The target is a DUF86 domain-containing protein from Microbacteriaceae.

Target sequence: MSFEPVPRRDAADRPRHDLANLQDELRRIERRLEERVVGGDRAVFLDGSDSYDAASMAVVRLHGVLERREYAFLLDAVSDTEMRAISTIRNTVSHGGYRSMDDESFWETATLQLPDLVLRLIARADAEPGASGR

Starting nanobody (VHH), numbered sequentially along the chain: QVQLQESGGGLVQAGGSLRLSCAASGITSSNKQMAWYRQTPGKQRERIAIILSNGRTFYVDSVKGRFTISRDDAKNTMYLQMNSLIPEDTAVYYCNLYQYSGDEYEQFWGRGTQVTVSS

Modelled complex:
């Protein structure tokens, strides 16, 4: 009696699926920053504004990406200083501590540093073995 | 080491055009962001246009459709084409470069060029 194995997703497919999800998430973060934050006016960048909320969510999502173990290879493209800054902003945003936020520093982070960092992360993810052409 | 020098400023009538240039020397990174800022007396410096390392450009609403930022990487020169100028565009215009150098961002500024738009 022989038994034809049922095709199923093997362990190799899981890293490919995780990598594709990562690439999609990084592109969403990039678009959020570019479309709603980077071209904004510093004067309107205030708690409760559309650009401020978009920047806050970009940091929250980016922090979520960088803390996942399956994406630890991305840390080759992130400095310790950048990681600490992202974590600090995420903690402030998540706990409603906007009173302690330095809005000038956050503006600089959201419109200059984060767009560059996200592009570096996209390039790193695209270079990972098994990456799709997206 | 990085030095930025603006040129092309001057006096122009409302409705006119100017093209600013920013020549950069000493650049050591291919991953750089460049921007134009302007400042009027008594006000904070305002970023009005930026070109990201991927070549995408962004503008504040007050200049969108009238100003165009561009970059010639072979010459290490950034430009700002300013059309349909109005007196409110009168300011000192500064070139800015941000670059990532492996562990840190570095920011560099030019010394500025005056643009005066007369009515």
């Amino acid at each position: 009696m022989s038994f034809e194995p049922v095709p199923r997703r093997d362990a190799a497919d899981r890293p490919r699926h995780d990598l594709a999800n990562l690439q999609d998430e990084l592109r969403r973060i990039e678009r959020r920053l570019e479309e709603r934050v980077v071209g904004g006016d510093r004067a309107v960048f205030l708690d409760g504004s559309d650009s401020y909320d978009a920047a806050s969510m970009a940091v929250v999502r980016l922090h979520g990406v960088l803390e996942r173990r399956e994406y630890a290879f991305l840390l080759d493209a992130v400095s310790d200083t950048e990681m600490r800054a992202i974590s600090t902003i995420r903690n402030t945003v998540s706990h409603g501590g906007y009173r302690s936020m330095d809005d000038e520093s956050f503006w600089e982070t959201a419109t200059l540093q984060l767009p560059d960092l996200v592009l570096r992360l996209i390039a790193r993810a695209d270079a990972e073995p098994g990456a799709s052409g997206r | 080491q990085v030095q930025l020098q603006e040129s092309g400023g001057g006096l122009v009538q409302a409705g006119g055009s100017l093209r600013l240039s920013c020549a950069a020397s000493g650049i050591t990174s291919s991953n750089k962001q460049m921007a134009w800022y302007r400042q009027t007396p008594g006000k904070q410096r305002e970023r009005i246009a930026i070109i990201l390392s991927n070549g995408r450009t962004f503008y504040v609403d007050s200049v969108k459709g009238r100003f165009t930022i561009s970059r010639d990487d072979a010459k290490n020169t950034m430009y700002l084409q300013m059309n349909s100028l109005i007196p409110e565009d009168t300011a000192v215009y500064y070139c800015n470069l941000y670059q990532y150098s492996g562990d840190e961002y570095e920011q560099f500024w030019g010394r500025g060029t005056q643009v005066t738009v007369s009515s």

The structures and binding effects described here, however plausible, are computed predictions and have not been measured.

## Round 1: F58W

Binder F58, in CDR2, rests against target E34 and V38. If F58W is introduced, binding is predicted to weaken greatly. The variant cannot be placed on the target with confidence, so its contacts are unknown. The larger indole may not fit the space that the phenyl ring occupies. The starting design remains the incumbent, the best design so far.

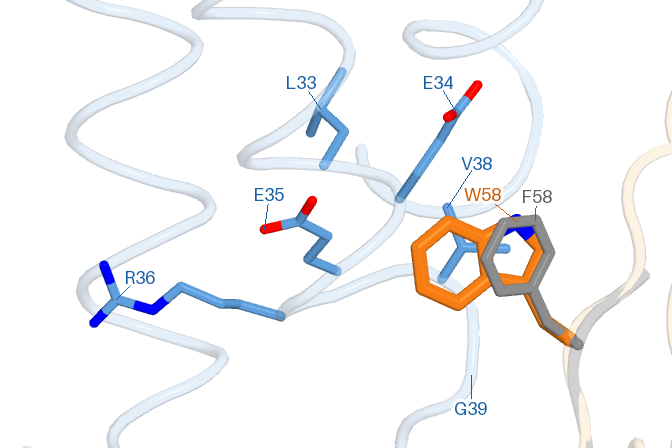
F58W laid onto the earlier pose near target E34, V38 and G39, with the old side chain in gray, the new one in orange and target residues in blue. In every panel, a dashed line is a polar contact in that particular model; some don't hold up in repeat predictions, and the text doesn't count them.

## Round 2: Y98F

Binder Y98, in CDR3, lies against target L112. Y98F is predicted to make the nanobody a stronger binder than the incumbent. The phenylalanine contacts target Q113 as well as L112, and binder N54 gains a hydrogen bond to target E30. Removing the hydroxyl plausibly lets the ring settle more comfortably against this helix. Y98F is carried forward.

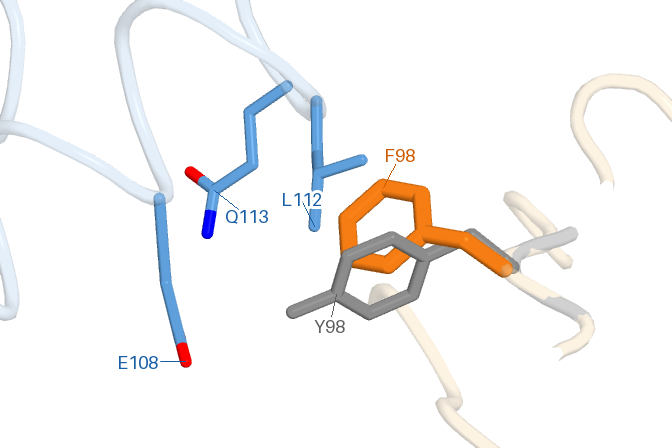
Y98F with target E108, L112 and Q113.

## Round 3: Y105L

Binder Y105, in CDR3, hydrogen-bonds to target E82, D116, R120 and the Q113 backbone, while packing against E82, Q113 and D116. Relative to the incumbent, Y105L is expected to bind far worse. No reliable bound arrangement emerges. Leucine has neither a flat ring nor a hydroxyl, so it probably cannot engage this polar cluster. The substitution is discarded.

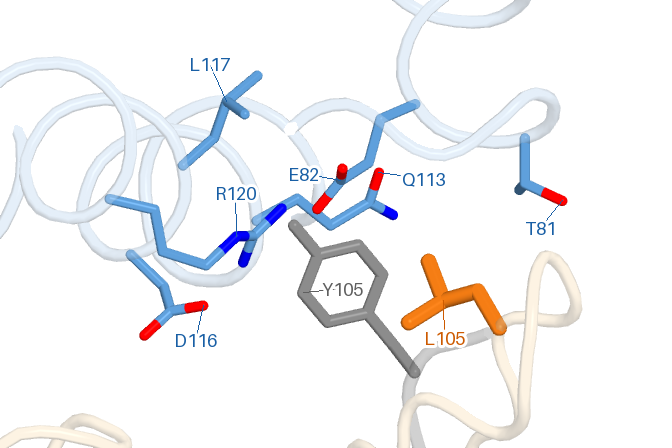
Y105L among target E82, Q113, D116 and R120.

## Round 4: Y105F

Y105F removes only the hydroxyl from the same binder tyrosine, which bonds to target E82, D116, R120 and the Q113 backbone. With this substitution, predicted binding weakens sharply. The ring still lies against target E82, Q113 and D116, but the hydrogen bonds are gone, suggesting that the hydroxyl supplies much of this residue's value. Y105 is retained.

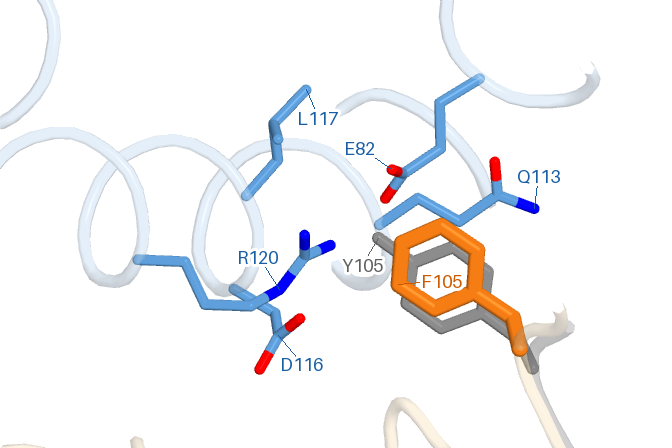
Y105F with target E82, Q113, D116 and R120.

## Round 5: N54R

Binder N54, in CDR2, hydrogen-bonds to target E30 and E34 and touches L119. N54R lowers the computed affinity relative to the incumbent. The nanobody adopts a different pose, in which the arginine forms a salt bridge with target D80. Although a positive charge might seem suited to the glutamates, arginine may be too long for the place that asparagine fills. The incumbent stands.

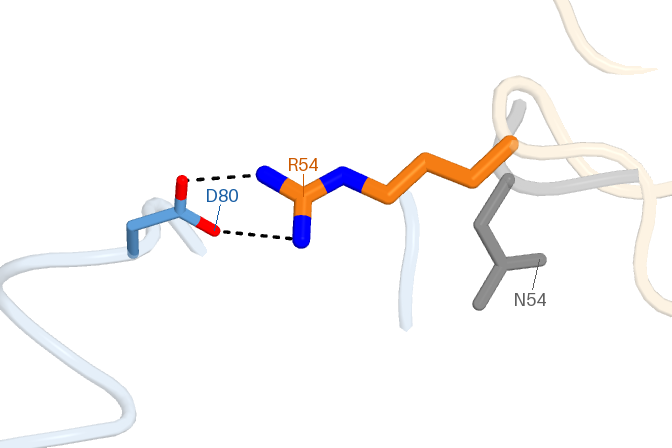
N54R beside target D80, with the old binder laid onto the new pose.

## Round 6: Q33K

Binder Q33, in CDR1, hydrogen-bonds to the target backbone at L112 and D116. Compared with the incumbent, Q33K is predicted to bind much more weakly. The modelled complex is too uncertain to assign contacts. One possibility is that pressing a charged amine against the helix costs more in lost hydration than nearby target D116 can repay. Q33 is kept.

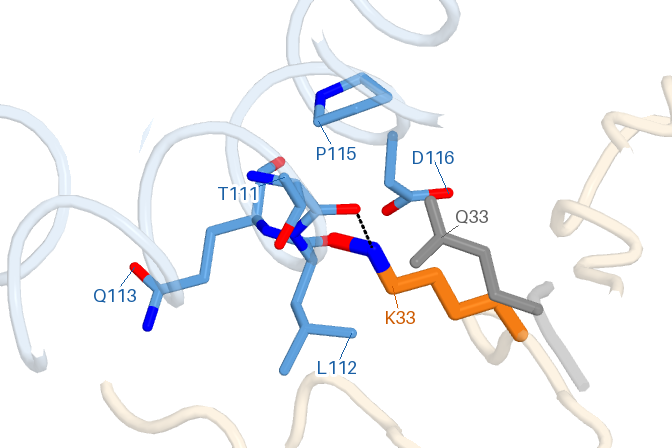
Q33K near target T111, L112, P115 and D116.

## Round 7: Q33V

Q33V replaces the same binder glutamine, bonded to the target backbone at L112 and D116, with a short nonpolar residue. If it is introduced, binding is expected to stay about the same. Valine only grazes target L112. Binder I50 gains contact with target V38, while binder L52 loses target P115 and binder Y105 loses its hydrogen bond to target D116. The glutamine's bonds thus appear dispensable, or their loss is offset by the new packing. The incumbent keeps Q33.

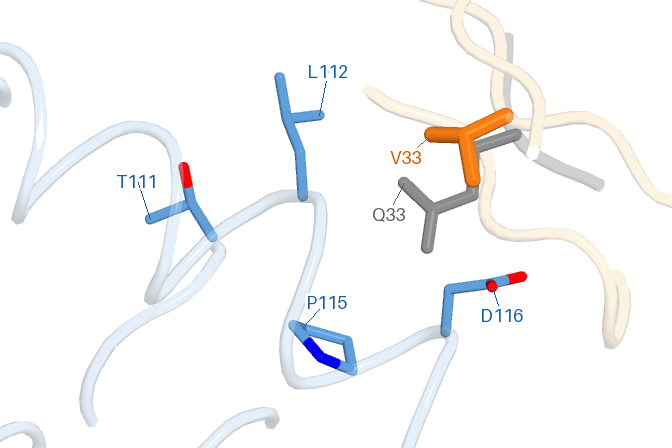
Q33V with target T111, L112, P115 and D116.

## Round 8: N54L

Binder N54 contacts target L119 alongside its hydrogen bonds to target E30 and E34. N54L is predicted to leave the nanobody far less able to bind than the incumbent. No dependable pose is obtained. Leucine is close to asparagine in size but cannot donate side-chain hydrogen bonds to the glutamates. Together with N54R, this suggests a need for a residue that is both compact and polar. N54 stays.

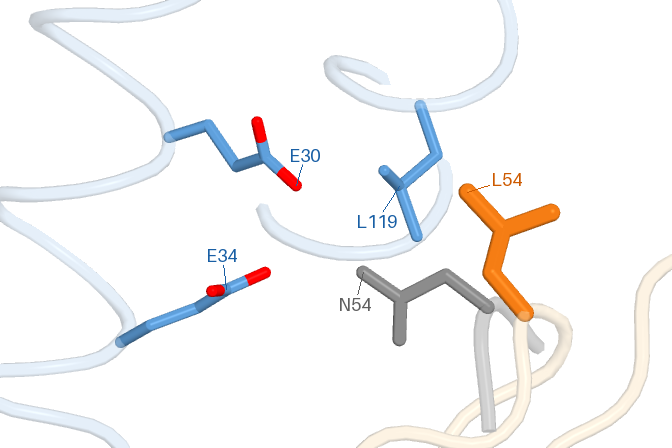
N54L laid onto the earlier pose, with target E30, E34 and L119.

## Round 9: Y100V

Binder Y100, in CDR3, rests on target E82 and R120. Relative to the incumbent, Y100V is expected to bind worse. Valine makes only glancing contact with target E82, D116 and R120, and binder Y105 loses both its packing and its hydrogen bond with target D116. A short nonpolar side chain probably lacks the reach and polarity for this charged surface. The substitution is not kept.

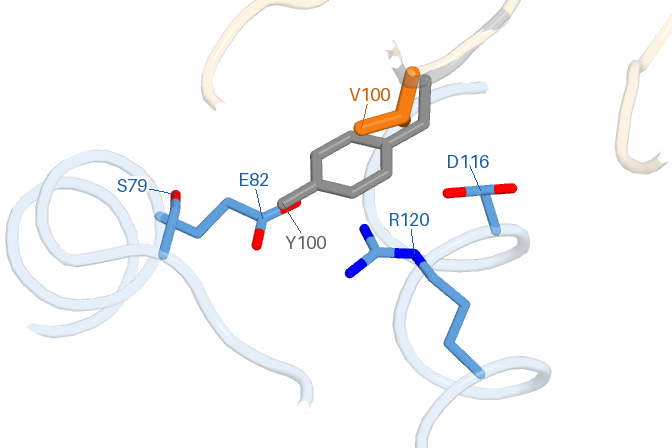
Y100V near target S79, E82, D116 and R120.

## Round 10: Y59R

Binder Y59, in CDR2, sits at the edge of the interface and only brushes target G39. If Y59R is introduced, predicted binding improves. The arginine has the same marginal contact, so the contacts do not explain the gain. A longer-range attraction to the acidic target surface is possible but unproven. Y59R joins Y98F in the incumbent.

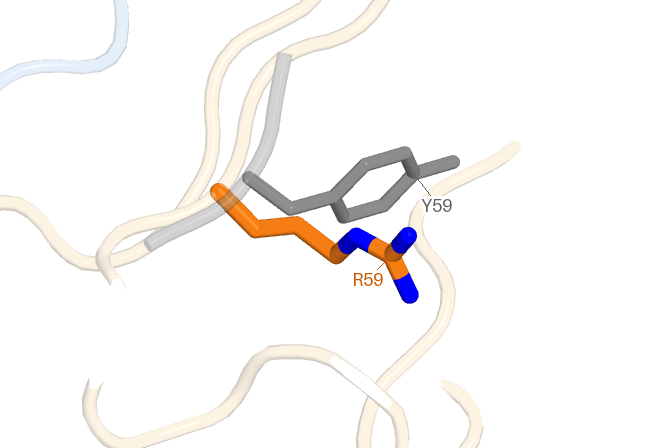
Y59R, with no target residue close enough to be drawn.

## Round 11: F98Y

Binder F98 lies against target L112 and Q113. F98Y, which restores the starting residue, makes the nanobody a weaker predicted binder than the incumbent. The tyrosine keeps this packing and adds a hydrogen bond to target Q113. That bond may not repay the cost of removing water from the hydroxyl, in agreement with round 2. F98 is retained.

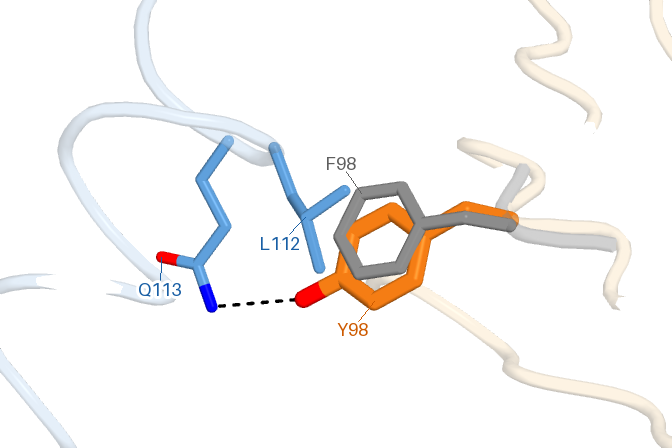
F98Y with target L112 and Q113.

## Round 12: Y105H

In the present incumbent, binder Y105 hydrogen-bonds to target E82, R120 and the Q113 backbone, and packs against E82, Q113 and D116. Relative to this design, Y105H is predicted to bind worse. Histidine keeps a hydrogen bond to target E82 and packing with E82 and Q113, but loses the other contacts. Its smaller polar ring seems to replace tyrosine only in part. The incumbent is unchanged.

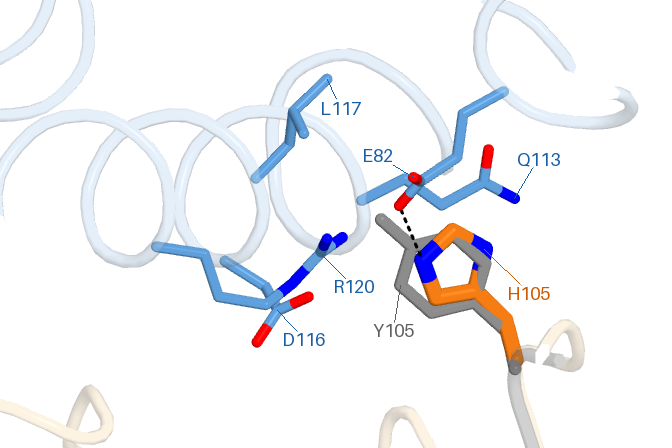
Y105H among target E82, Q113, D116 and R120.

## Round 13: Y105F

Y105F is now made in the presence of binder R59, removing the hydroxyl from a tyrosine bonded to target E82, R120 and the Q113 backbone. With it, computed binding weakens greatly. The ring contacts target E82 and Q113 without hydrogen bonding, and a new bond from binder N31 to target D116 apparently fails to compensate. As in round 4, the hydroxyl seems central, and Y105 stays.

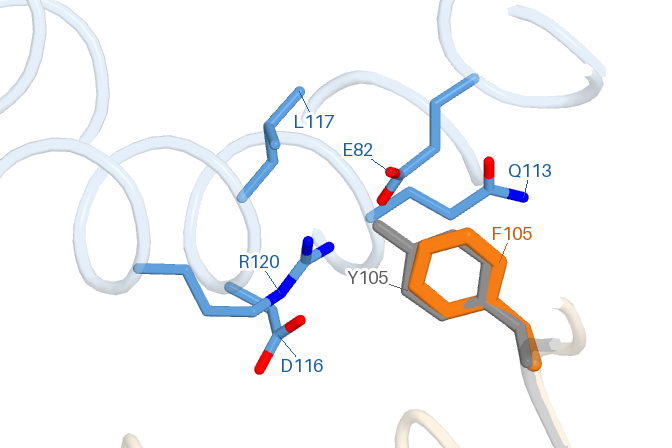
Y105F beside target E82, Q113, D116 and R120.

## Round 14: L52N

Binder L52, in CDR2, nestles against target E34, V38 and P115. L52N is predicted to render the nanobody much less potent at binding than the incumbent. Its position on the target is left unresolved. Valine and proline offer a nonpolar surface, which probably suits leucine but leaves an amide short of hydrogen-bond partners. The substitution is discarded.

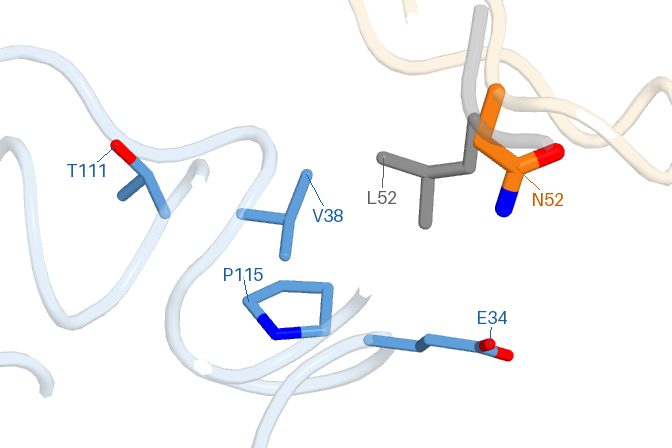
L52N laid onto the earlier pose, with target E34, V38, T111 and P115.

## Round 15: F98A

The ring of binder F98 covers target L112 and Q113. Relative to the incumbent, F98A is expected to bind far worse. Alanine makes no consistent contact with the target. Binder Y105 loses its contacts with target E82 and its bond to the Q113 backbone, engaging target L112 instead, while binder Y100 picks up target S79. The phenyl ring may therefore both supply packing and help position the rest of CDR3. F98 is kept.

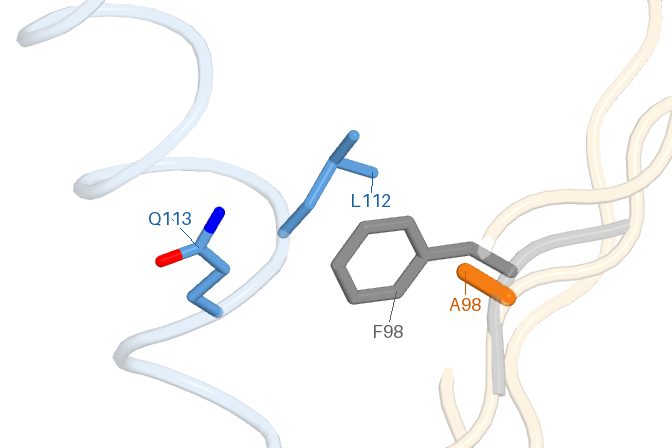
F98A with target L112 and Q113.

## Round 16: L52W

L52W enlarges the binder leucine that touches target E34, V38 and P115. If it is introduced, predicted binding falls steeply. Tryptophan keeps target E34 and V38 but contacts L119 in place of P115. Hydrogen bonds from binder Q33 to the target L112 backbone and from binder N54 to target E34 disappear. The bulk probably displaces neighboring residues, so size seems to matter here as well as hydrophobicity. L52 stays.

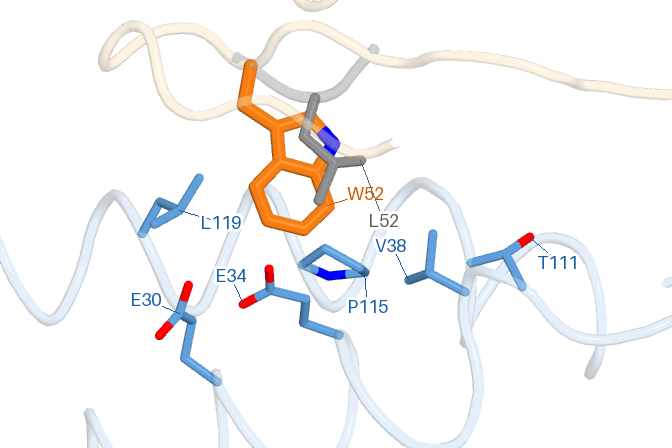
L52W near target E34, V38, P115 and L119.

## Round 17: Y100R

Binder Y100 packs against the oppositely charged target residues E82 and R120. Y100R is predicted to make the nanobody bind more tightly than the incumbent. Arginine forms a salt bridge with target E82 and still lies against target R120, although this brings like charges close. The salt bridge plausibly outweighs the repulsion, and the long side chain has the reach that valine lacks. Y100R is carried forward.

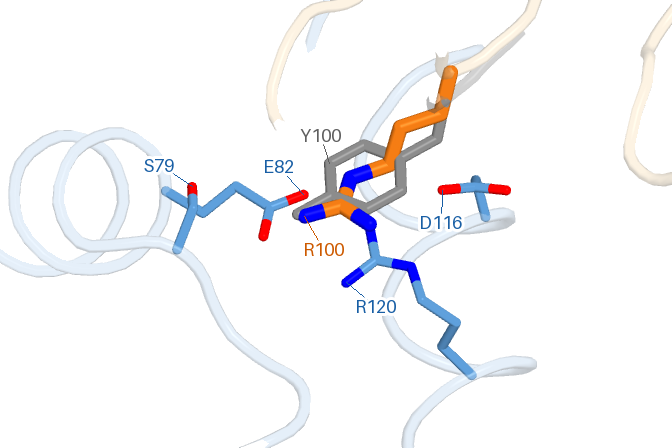
Y100R with target S79, E82, D116 and R120.

## Round 18: R100F

Binder R100 pairs with target E82 and lies alongside target R120. Relative to the incumbent, R100F is expected to bind far worse. Phenylalanine touches both residues but cannot form the salt bridge. Binder L52 also loses contact with target V38, and binder D103 with target S79. Packing alone appears to be a poor replacement for charge pairing here, and R100 is retained.

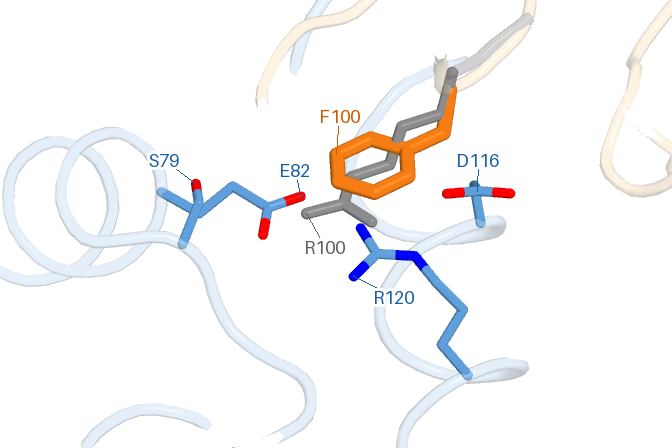
R100F near target S79, E82, D116 and R120.

## Final design and what the target favors

The best design is the incumbent from round 17, which carries Y59R, Y98F and Y100R. It is predicted to bind far better than the starting nanobody, and its interface is modelled with confidence.

Final sequence: QVQLQESGGGLVQAGGSLRLSCAASGITSSNKQMAWYRQTPGKQRERIAIILSNGRTFRVDSVKGRFTISRDDAKNTMYLQMNSLIPEDTAVYYCNLFQRSGDEYEQFWGRGTQVTVSS

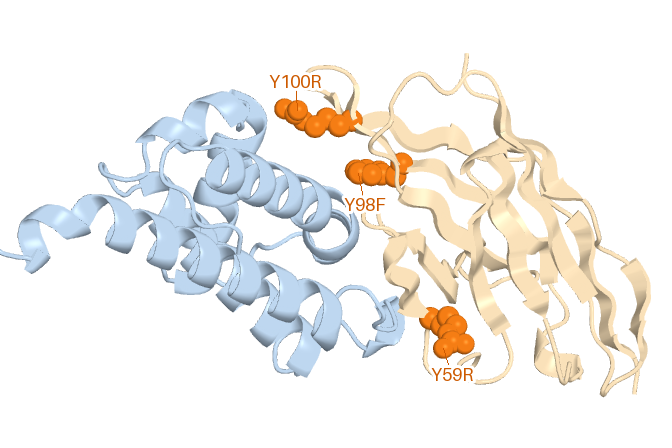
The final complex, with the target in pale blue, the binder in pale orange and the side chains that differ from the start as orange spheres.

The site is largely helical, with nonpolar residues such as target V38, L112 and P115 among many acidic ones. Against the nonpolar part, the predictions favor closely fitted hydrophobic side chains: leucine at binder position 52, phenylalanine over tryptophan at 58, and phenylalanine over tyrosine or alanine at 98.

Against the charged parts, they favor polar groups of suitable reach. Binder Y105 presents a hydroxyl to the cluster of target E82, D116 and R120, binder R100 pairs with target E82, and the compact binder N54 bonds to target E30 and E34. Arginine is also favored at binder position 59, for unclear reasons, while position 33 accepts glutamine or valine. Binder R56 forms a salt bridge with target E34, and binder framework residue R47 contacts target V38, W107 and T111, but neither is varied, so their contributions are untested.

The predictions argue against tryptophan at binder positions 52 and 58, a polar amide at 52, short side chains at 98 and 100, and nonpolar replacements at 54, 100 and 105. They also discourage adding positive charge indiscriminately: despite the acidic surface, lysine at 33 and arginine at 54 both weaken predicted binding.